# Redesigning a Nanobody Against an LprI-like Domain, Round by Round

The target is the lysozyme inhibitor LprI-like N-terminal domain-containing protein from Pseudomonadota.

Target sequence: MKRFLLTALVAACSPLSVFASDCMDTASTQGEMNKCAHQLYKAADKQLNDTYHSVTTRLGDDAQIKKKLVAAQRNWVAFRDAECDFVAFQTAGGTVEPMVKLLCLEKVTTKRAAELQDYLDCQEGDTSCPLPPAK

Starting nanobody, numbered sequentially along the chain: QVQLVESGGGLVQAGGSLRLSCAASGRTFSTYYAGWFRQAPGKEREFVAVVYKEGGPTDYAHSVKGRFTISRDNAKNTVYLQMNSLKPEDTAVYYCAVGNNVYNEEFVDYWGQGTQVTVSS

This is the structural model for those sequences.
């Protein structure tokens, strides 16, 4: 009788997410959490806009496909806002509502950035890819 | 409809300061992201600064971070750009912009007519 011991194998220091400042881990008031949620959404929003710019650069001078991309992205912005208004609806009037809405915005925005990144990372020969190959 | 009118541009010596103002009319300003873009001669219009809606954070283009400060006064429907330590490369027409995404000009909902800033050496 005595179980021992898987030696803890910490093979790697997990890198902390570089897009988070760990502010949610240290926030202790709703005001601090709301401010942190703003920072998290700002980081995701910047990443999406940088990725979107990379997509438009890859499309070059093709005005027709750029029109399609702009239309898709404008409809996505409308979806983002409507979705997160829905997600935060039950918190309306409370001090938690900014945090709930902003974390929703951050999540939806991170997902969209990943979708646009997938278009940039299409494998060679993928005929379903909307973008030309990288130059 | 929202109308945006910029003011405060002009000629300034390198190292000097200017404060741009953008007055909004027609709608409640606080429900928009507000920001500034600029266009130098022969260049594409580029993002400068944004202030998020509803008391949210600010963000800046790398080239102006630490020198420029964006702020808003929702009671006056006005956004400001304080420009310090100005350099000749800051010479441009500066445009006020509002929308639900003001990092990319394609998603700006309303533009001002622009105000010229010229920085001489």
């Amino acid at each position: 009788m005595k179980r021992f011991l898987l030696t803890a194998l910490v093979a790697a220091c997990s890198p902390l997410s570089v897009f988070a400042s760990d502010c949610m881990d240290t926030a202790s008031t709703q005001g601090e959490m709301n401010k942190c949620a703003h920072q998290l959404y700002k980081a995701a929003d910047k990443q999406l806009n940088d990725t979107y710019h990379s997509v438009t650069t890859r499309l070059g001078d093709d005005a027709q496909i750029k029109k399609k991309l702009v239309a898709a992205q404008r409809n996505w912005v409308a979806f983002r806002d409507a979705e997160c208004d829905f997600v935060a609806f039950q918190t309306a009037g409370g001090t938690v509502e900014p945090m709930v809405k902003l974390l929703c915005l951050e999540k939806v925005t991170t997902k969209r950035a990943a979708e646009l990144q997938d278009y940039l990372d299409c494998q060679e020969g993928d005929t379903s890819c909307p973008l030309p190959p990288a130059k | 409809q929202v109308q945006l009118v910029e003011s405060g541009g002009g000629l300034v010596q390198a190292g000097g300061s200017l404060r741009l103002s953008c007055a909004a009319s027609g709608r409640t300003f606080s429900t928009y992201y507000a920001g500034w873009f600029r266009q130098a001669p022969g260049k594409e219009r580029e993002f400068v600064a944004v202030v998020y809606k509803e008391g949210g954070p600010t963000d800046y283009a790398h080239s102006v971070k630490g020198r420029f400060t964006i702020s808003r006064d929702n009671a006056k429907n006005t956004v400001y750009l304080q420009m310090n330590s100005l350099k000749p490369e800051d010479t441009a027409v500066y445009y006020c912009a509002v929308g639900n995404n003001v990092y990319n000009e394609e998603f700006v909902d309303y533009w001002g007519q622009g105000t010229q800033v010229t920085v001489s050496s």

Every structure and every binding outcome here is computed, not measured, and any of them may be wrong.

## Round 1: Asp59Glu and Tyr103Gln

This round makes two replacements in the binder, Asp59Glu in CDR2 and Tyr103Gln in CDR3. Seemingly, the variant's predicted affinity for the target is lower than that of the starting design, which stays as the working design. There, Asp59 forms a salt bridge with the target's Lys42, and Tyr103 packs against the target's Asp45 and Asn49. The model gives neither new side chain a trustworthy position. Glu59 keeps the negative charge, but Gln103 gives up an aromatic ring, which may cost packing.

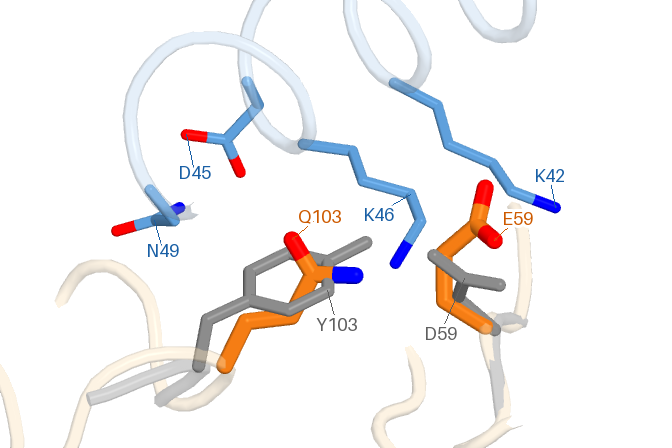
Asp59Glu and Tyr103Gln, with the old side chains in gray, the new ones in orange and target residues Lys42, Asp45, Lys46 and Asn49 in blue, the variant laid onto the earlier design's pose. The close-ups each come from a single predicted structure, whose polar contacts are dashed; only those that persist from model to model count as bonds in the text.

## Round 2: Asn100Glu and Glu106Met

Both replacements, Asn100Glu and Glu106Met, fall in CDR3. Predicted binding by this variant trails that of the working design, which is kept. Asn100 uses its backbone to hydrogen-bond the target's Arg80. Glu106 hydrogen-bonds the target's Tyr52 through its side chain and Arg74 through its backbone. Neither newcomer is placed reliably. Methionine's side chain cannot replace glutamate's hydrogen bond to Tyr52, a likely part of the loss.

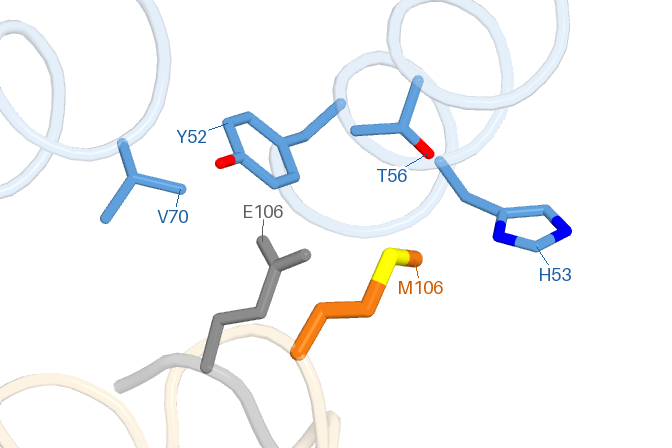
Glu106Met beside target residues Tyr52, His53, Thr56 and Val70.

## Round 3: Tyr33Phe and Tyr103Trp

Next come Tyr33Phe in CDR1 and Tyr103Trp in CDR3. With both in place, binding is predicted to fall, and the working design stands. Tyr33 hydrogen-bonds the target's Tyr41, and phenylalanine has no hydroxyl with which to do so. Tyr103 packs on Asp45 and Asn49 of the target. Tryptophan is still aromatic but larger, and may fit less well there. With no dependable pose for either residue, the cause stays open.

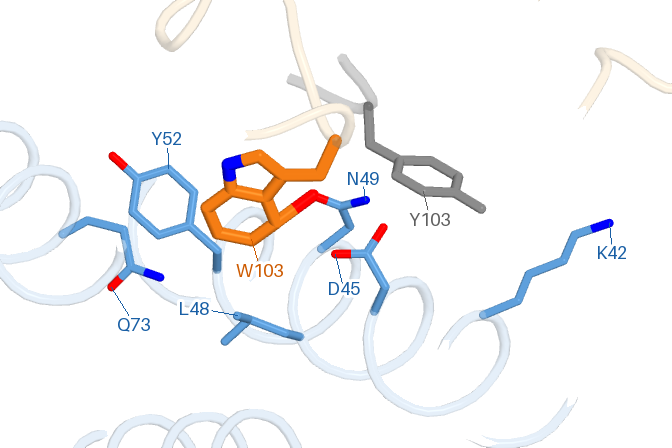
Tyr103Trp beside target residues Lys42, Asp45, Leu48, Asn49, Tyr52 and Gln73.

## Round 4: Val102Phe and Phe107Gly

This pair, Val102Phe and Phe107Gly, is again in CDR3. The variant versus the working design: weaker, by prediction, so nothing is carried forward. Val102 has no steady contact with the target to lose. Phe107 does, packing on the target's Tyr52, Gln73 and Arg74. Glycine has no side chain to cover those residues, which probably hurts, though the model cannot settle where either new residue sits.

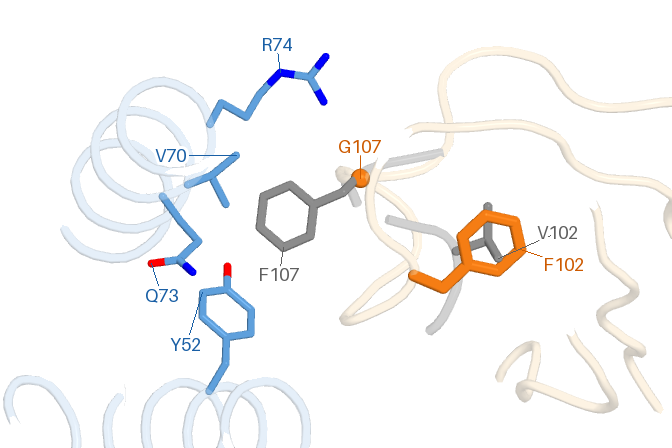
Phe107Gly and Val102Phe beside target residues Tyr52, Val70, Gln73 and Arg74, the variant laid onto the earlier design's pose.

## Round 5: Tyr52Arg and Asn100Gly

Here Tyr52Arg changes CDR2 and Asn100Gly changes CDR3. Seemingly, this variant's affinity is lower than the working design's, again as a prediction, and the working design is unchanged. Tyr52 packs on the target's Tyr41 and Lys42 and hydrogen-bonds its Asp45, while Asn100 offers the backbone bond to Arg80. The new contacts are unresolved. Arginine would bring positive charge near Lys42, a plausible source of repulsion.

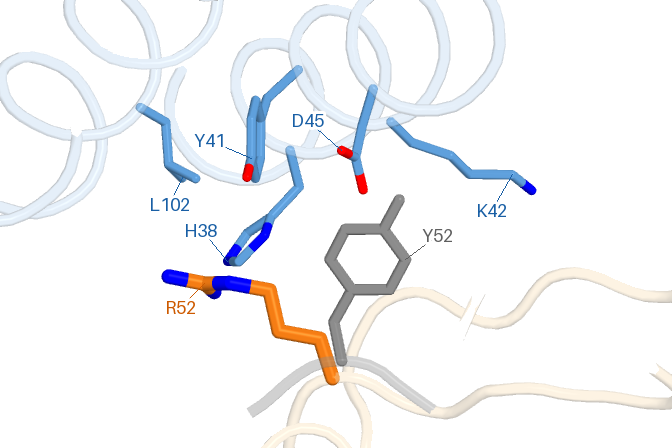
Tyr52Arg beside target residues His38, Tyr41, Lys42, Asp45 and Leu102, the variant laid onto the earlier design's pose.

## Round 6: Pro57Leu and Asn104Phe

Now Pro57Leu in CDR2 joins Asn104Phe in CDR3. Predicted binding by this variant surpasses that of the working design, so both replacements are carried forward. Leu57 packs on the target's His38 and Lys42, just as Pro57 did. Position 104 changes more: asparagine's hydrogen bond to the target's Asn49 gives way to phenylalanine packing on Asn49, Tyr52 and His53. That broader aromatic contact may help, although the pair was only tested together. Asp59 loses its salt bridge with Lys42 along the way.

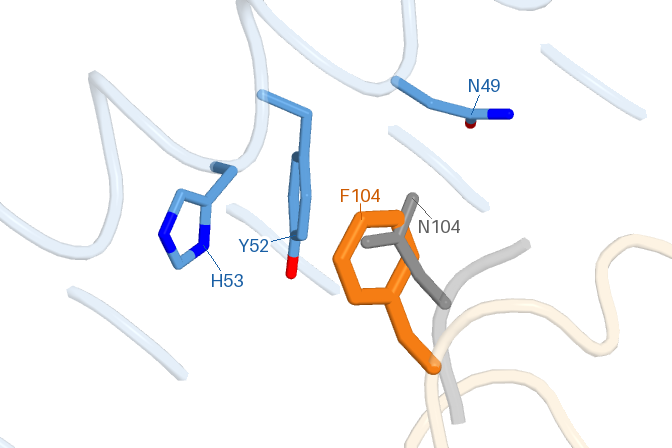
Asn104Phe beside target residues Asn49, Tyr52 and His53.

## Round 7: Gly55Arg and Phe104Leu

Gly55Arg alters CDR2, and Phe104Leu revisits CDR3. With these in place, binding is predicted to fall, and the working design keeps Gly55 and Phe104. Gly55's backbone hydrogen bond to the target's His38 dwindles to a marginal touch from Arg55. Leu104 packs only on Tyr52, no longer on Asn49 or His53. Leucine lacks the aromatic ring, which may explain its smaller reach. Glu106 also loses its hydrogen bond to Tyr52, while Leu57 gains packing on Tyr41.

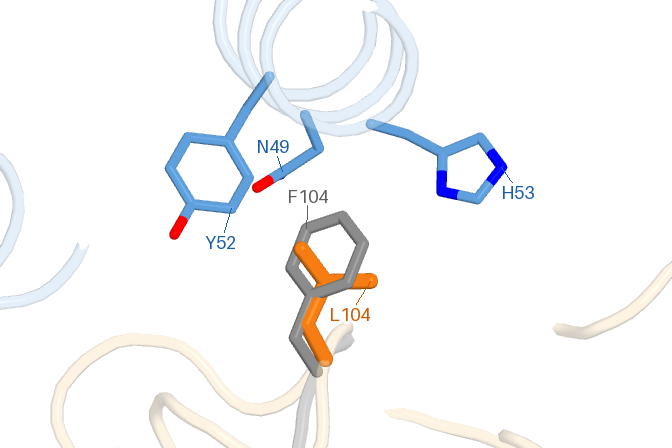
Phe104Leu beside target residues Asn49, Tyr52 and His53.

## Round 8: Tyr52Phe and Phe104Ile

The replacements are Tyr52Phe in CDR2 and Phe104Ile in CDR3. This variant versus the working design: weaker, as modelled, and neither change is kept. Phe52 still packs on the target's Tyr41, Lys42 and Asp45, but without a hydroxyl it loses the hydrogen bond to Asp45. Ile104 keeps Tyr52 and gives up Asn49 and His53. Lost polarity at one position and a lost ring at the other could both contribute.

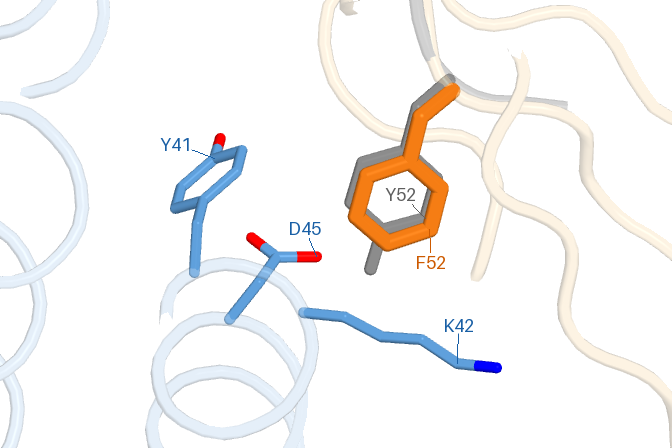
Tyr52Phe beside target residues Tyr41, Lys42 and Asp45.

## Round 9: Tyr33Val and Glu106Leu

Tyr33Val is in CDR1 and Glu106Leu in CDR3. Seemingly, the variant's affinity is far lower than the working design's, according to the prediction, and the working design remains. Tyr33 hydrogen-bonds the target's Tyr41. Glu106 bonds to Tyr52, packs on Val70 and reaches Arg74 through its backbone. Neither replacement settles into a clear position. Leucine could still pack on Val70, but its side chain cannot hydrogen-bond Tyr52, a likely penalty.

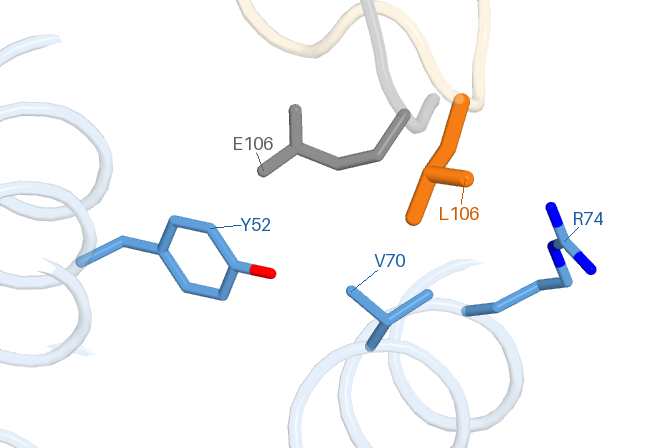
Glu106Leu beside target residues Tyr52, Val70 and Arg74.

## Round 10: Tyr33Trp and Glu54Trp

Two tryptophans arrive together, Tyr33Trp in CDR1 and Glu54Trp in CDR2. Predicted binding by this variant trails the working design's by a wide margin, so both are dropped. Glu54 packs on the target's Tyr41, Leu102 and Leu105, but its negative charge lies close to that of Asp81. Tryptophan removes the charge clash and adds much bulk, which may be hard to accommodate. The modelled positions are too uncertain to say more.

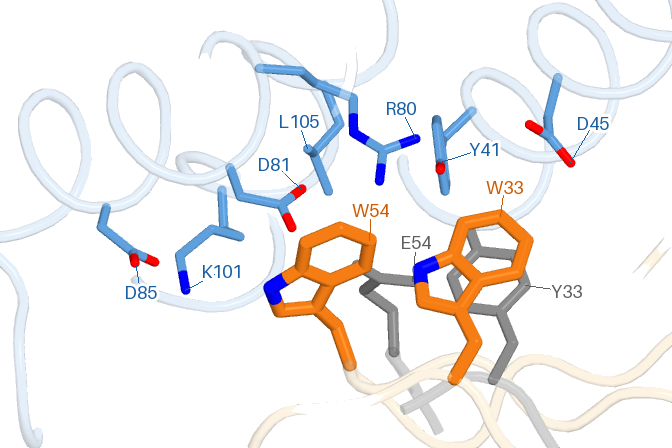
Glu54Trp and Tyr33Trp beside target residues Tyr41, Asp45, Arg80, Asp81, Asp85, Lys101 and Leu105.

## Round 11: Gly55Ala and Phe107Leu

Gly55Ala is a small change in CDR2, and Phe107Leu a trim in CDR3. With both in place, binding is predicted to rise, and both enter the working design. Ala55 keeps the backbone hydrogen bond to the target's His38. Leu107 packs on Tyr52 and Gln73, having let go of Val70 and Arg74. Elsewhere, Asn100 regains its backbone bond to Arg80, and Glu54 is no longer crowded by Asp81. Easing that repulsion may help, but the contacts do not fully account for the gain.

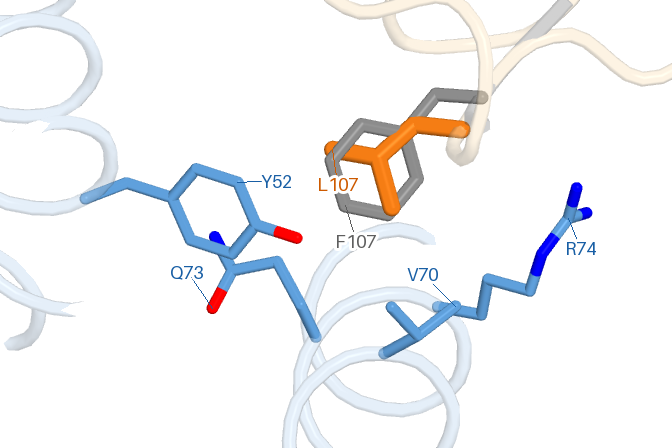
Phe107Leu beside target residues Tyr52, Val70, Gln73 and Arg74.

## Round 12: Leu57Tyr and Asp109Ser

Leu57Tyr is in CDR2, Asp109Ser in CDR3. The variant versus the working design: weaker, on the computed ranking, so Leu57 and Asp109 stay. Tyr57 packs on the same target residues as leucine, His38 and Lys42. Ser109 has no steady contact, whereas Asp109 forms a salt bridge with the target's Arg74. Serine carries no charge, so losing that bridge is a reasonable suspect. Asp59 also stops packing on Lys42.

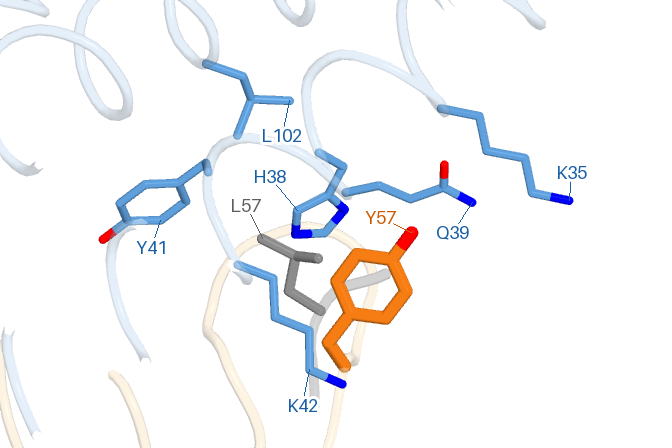
Leu57Tyr beside target residues Lys35, His38, Gln39, Tyr41, Lys42 and Leu102.

## Round 13: Tyr33His and Thr58Asp

Tyr33His returns to CDR1, and Thr58Asp is new in CDR2. Seemingly, this variant's affinity is higher than the working design's, as predicted, and both replacements are carried forward. His33 loses the hydrogen bond to the target's Tyr41 and only grazes Tyr41 and Arg80. Asp58 keeps threonine's backbone hydrogen bond to Lys42. Its added negative charge may suit that lysine, but no new salt bridge appears, so the contacts leave the gain largely unexplained.

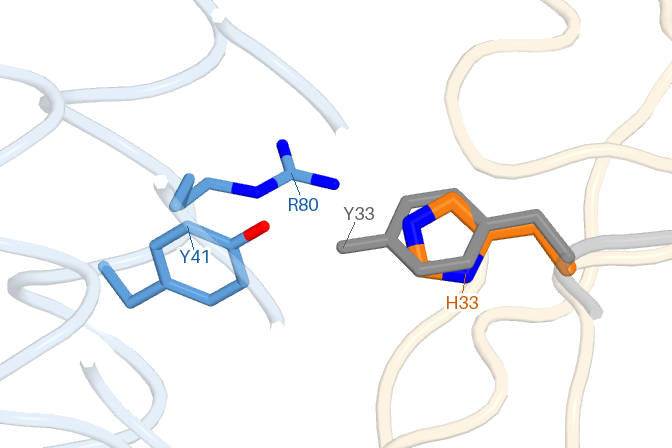
Tyr33His beside target residues Tyr41 and Arg80.

## Round 14: Leu107Gly and Asp109Glu

Both replacements, Leu107Gly and Asp109Glu, sit in CDR3. Predicted binding by the variant trails the working design's by a large margin, and the working design holds. Leu107 packs on the target's Tyr52 and Gln73, and glycine has no side chain to do that, a likely loss. Glu109 retains the charge that pairs with Arg74, but its longer side chain has no reliable placement, so its share is unknown.

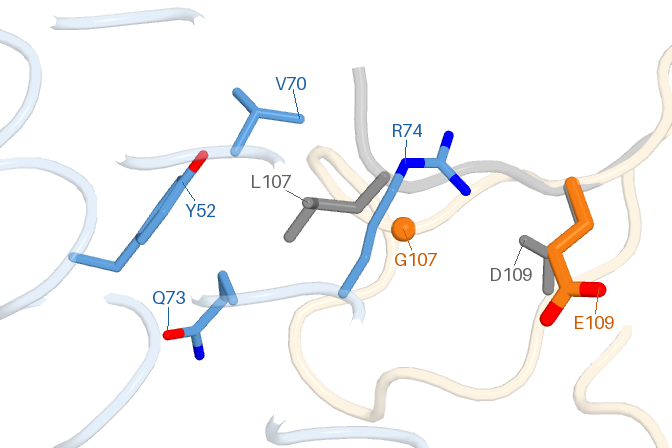
Leu107Gly and Asp109Glu beside target residues Tyr52, Val70, Gln73 and Arg74, the variant laid onto the earlier design's pose.

## Round 15: Leu57Phe and Phe104Leu

Leu57Phe in CDR2 is paired with Phe104Leu in CDR3. With them in place, binding is predicted to fall sharply, and neither is kept. Phe57 packs on the target's His38 and Tyr41 but leaves Lys42. Leu104 keeps Asn49 and Tyr52 but loses His53, perhaps for want of an aromatic ring. Ala55 loses its backbone bond to His38, and Glu54 its packing on Leu105. Asp59 regains a salt bridge with Lys42, evidently not enough to compensate.

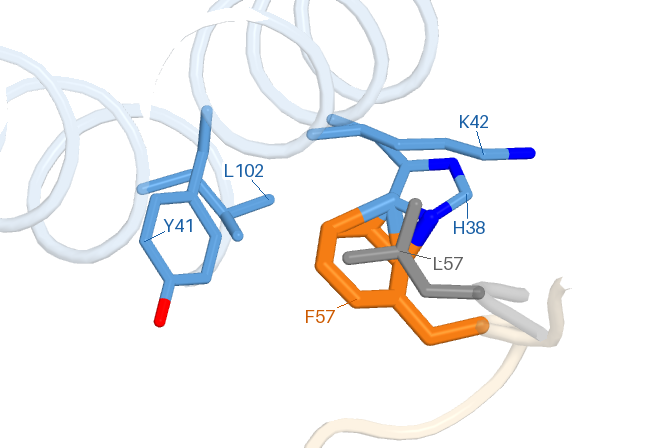
Leu57Phe beside target residues His38, Tyr41, Lys42 and Leu102.

## The final design

The best design overall is the one from Round 13. It carries Tyr33His, Gly55Ala, Pro57Leu, Thr58Asp, Asn104Phe and Phe107Leu, and is predicted to bind far better than the start, with moderate confidence in its modelled interface.

Final sequence: QVQLVESGGGLVQAGGSLRLSCAASGRTFSTYHAGWFRQAPGKEREFVAVVYKEAGLDDYAHSVKGRFTISRDNAKNTVYLQMNSLKPEDTAVYYCAVGNNVYFEELVDYWGQGTQVTVSS

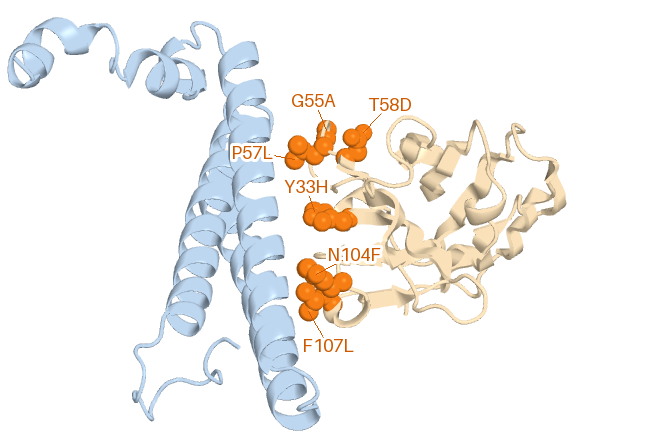
The whole final complex, with the target in pale blue, the binder in pale orange and the side chains that differ from the start as orange spheres.

## What this target wants from a binder

The predictions favor a binder whose CDR2 and CDR3 lie across the target's helices, mixing packing with well-placed charge. Replacements came in pairs, so each lesson is provisional.

In CDR3, position 104 favors phenylalanine against Asn49, Tyr52 and His53; leucine and isoleucine fared worse whenever tried. Position 107 wants a side chain that packs on Tyr52 and Gln73. Leucine serves in the final design, and glycine fell short twice. Glu106 looks worth keeping for its hydrogen bond to Tyr52, which methionine and leucine cannot make. Asp109 suits Arg74, and an uncharged serine loses that salt bridge. Tyr103 is best left alone, since neither glutamine nor tryptophan came out ahead.

In CDR2, Tyr52 offers both a ring for Tyr41 and a hydrogen bond to Asp45; arginine and phenylalanine each came with weaker predictions. Position 57 favors leucine over the larger tyrosine and phenylalanine. Position 55 favors a small residue that preserves the backbone bond to His38, which arginine did not. Acidic residues at 58 and 59 sit sensibly near Lys42. Glu54 packs on Leu102 and Leu105, and tryptophan there accompanied a steep drop.

Position 33 is the least understood: histidine belongs to the best design, yet its contacts are slight. What to avoid is clearer: bare glycine at 107, positive charge at 52, and the loss of the acids facing Tyr52 and Arg74.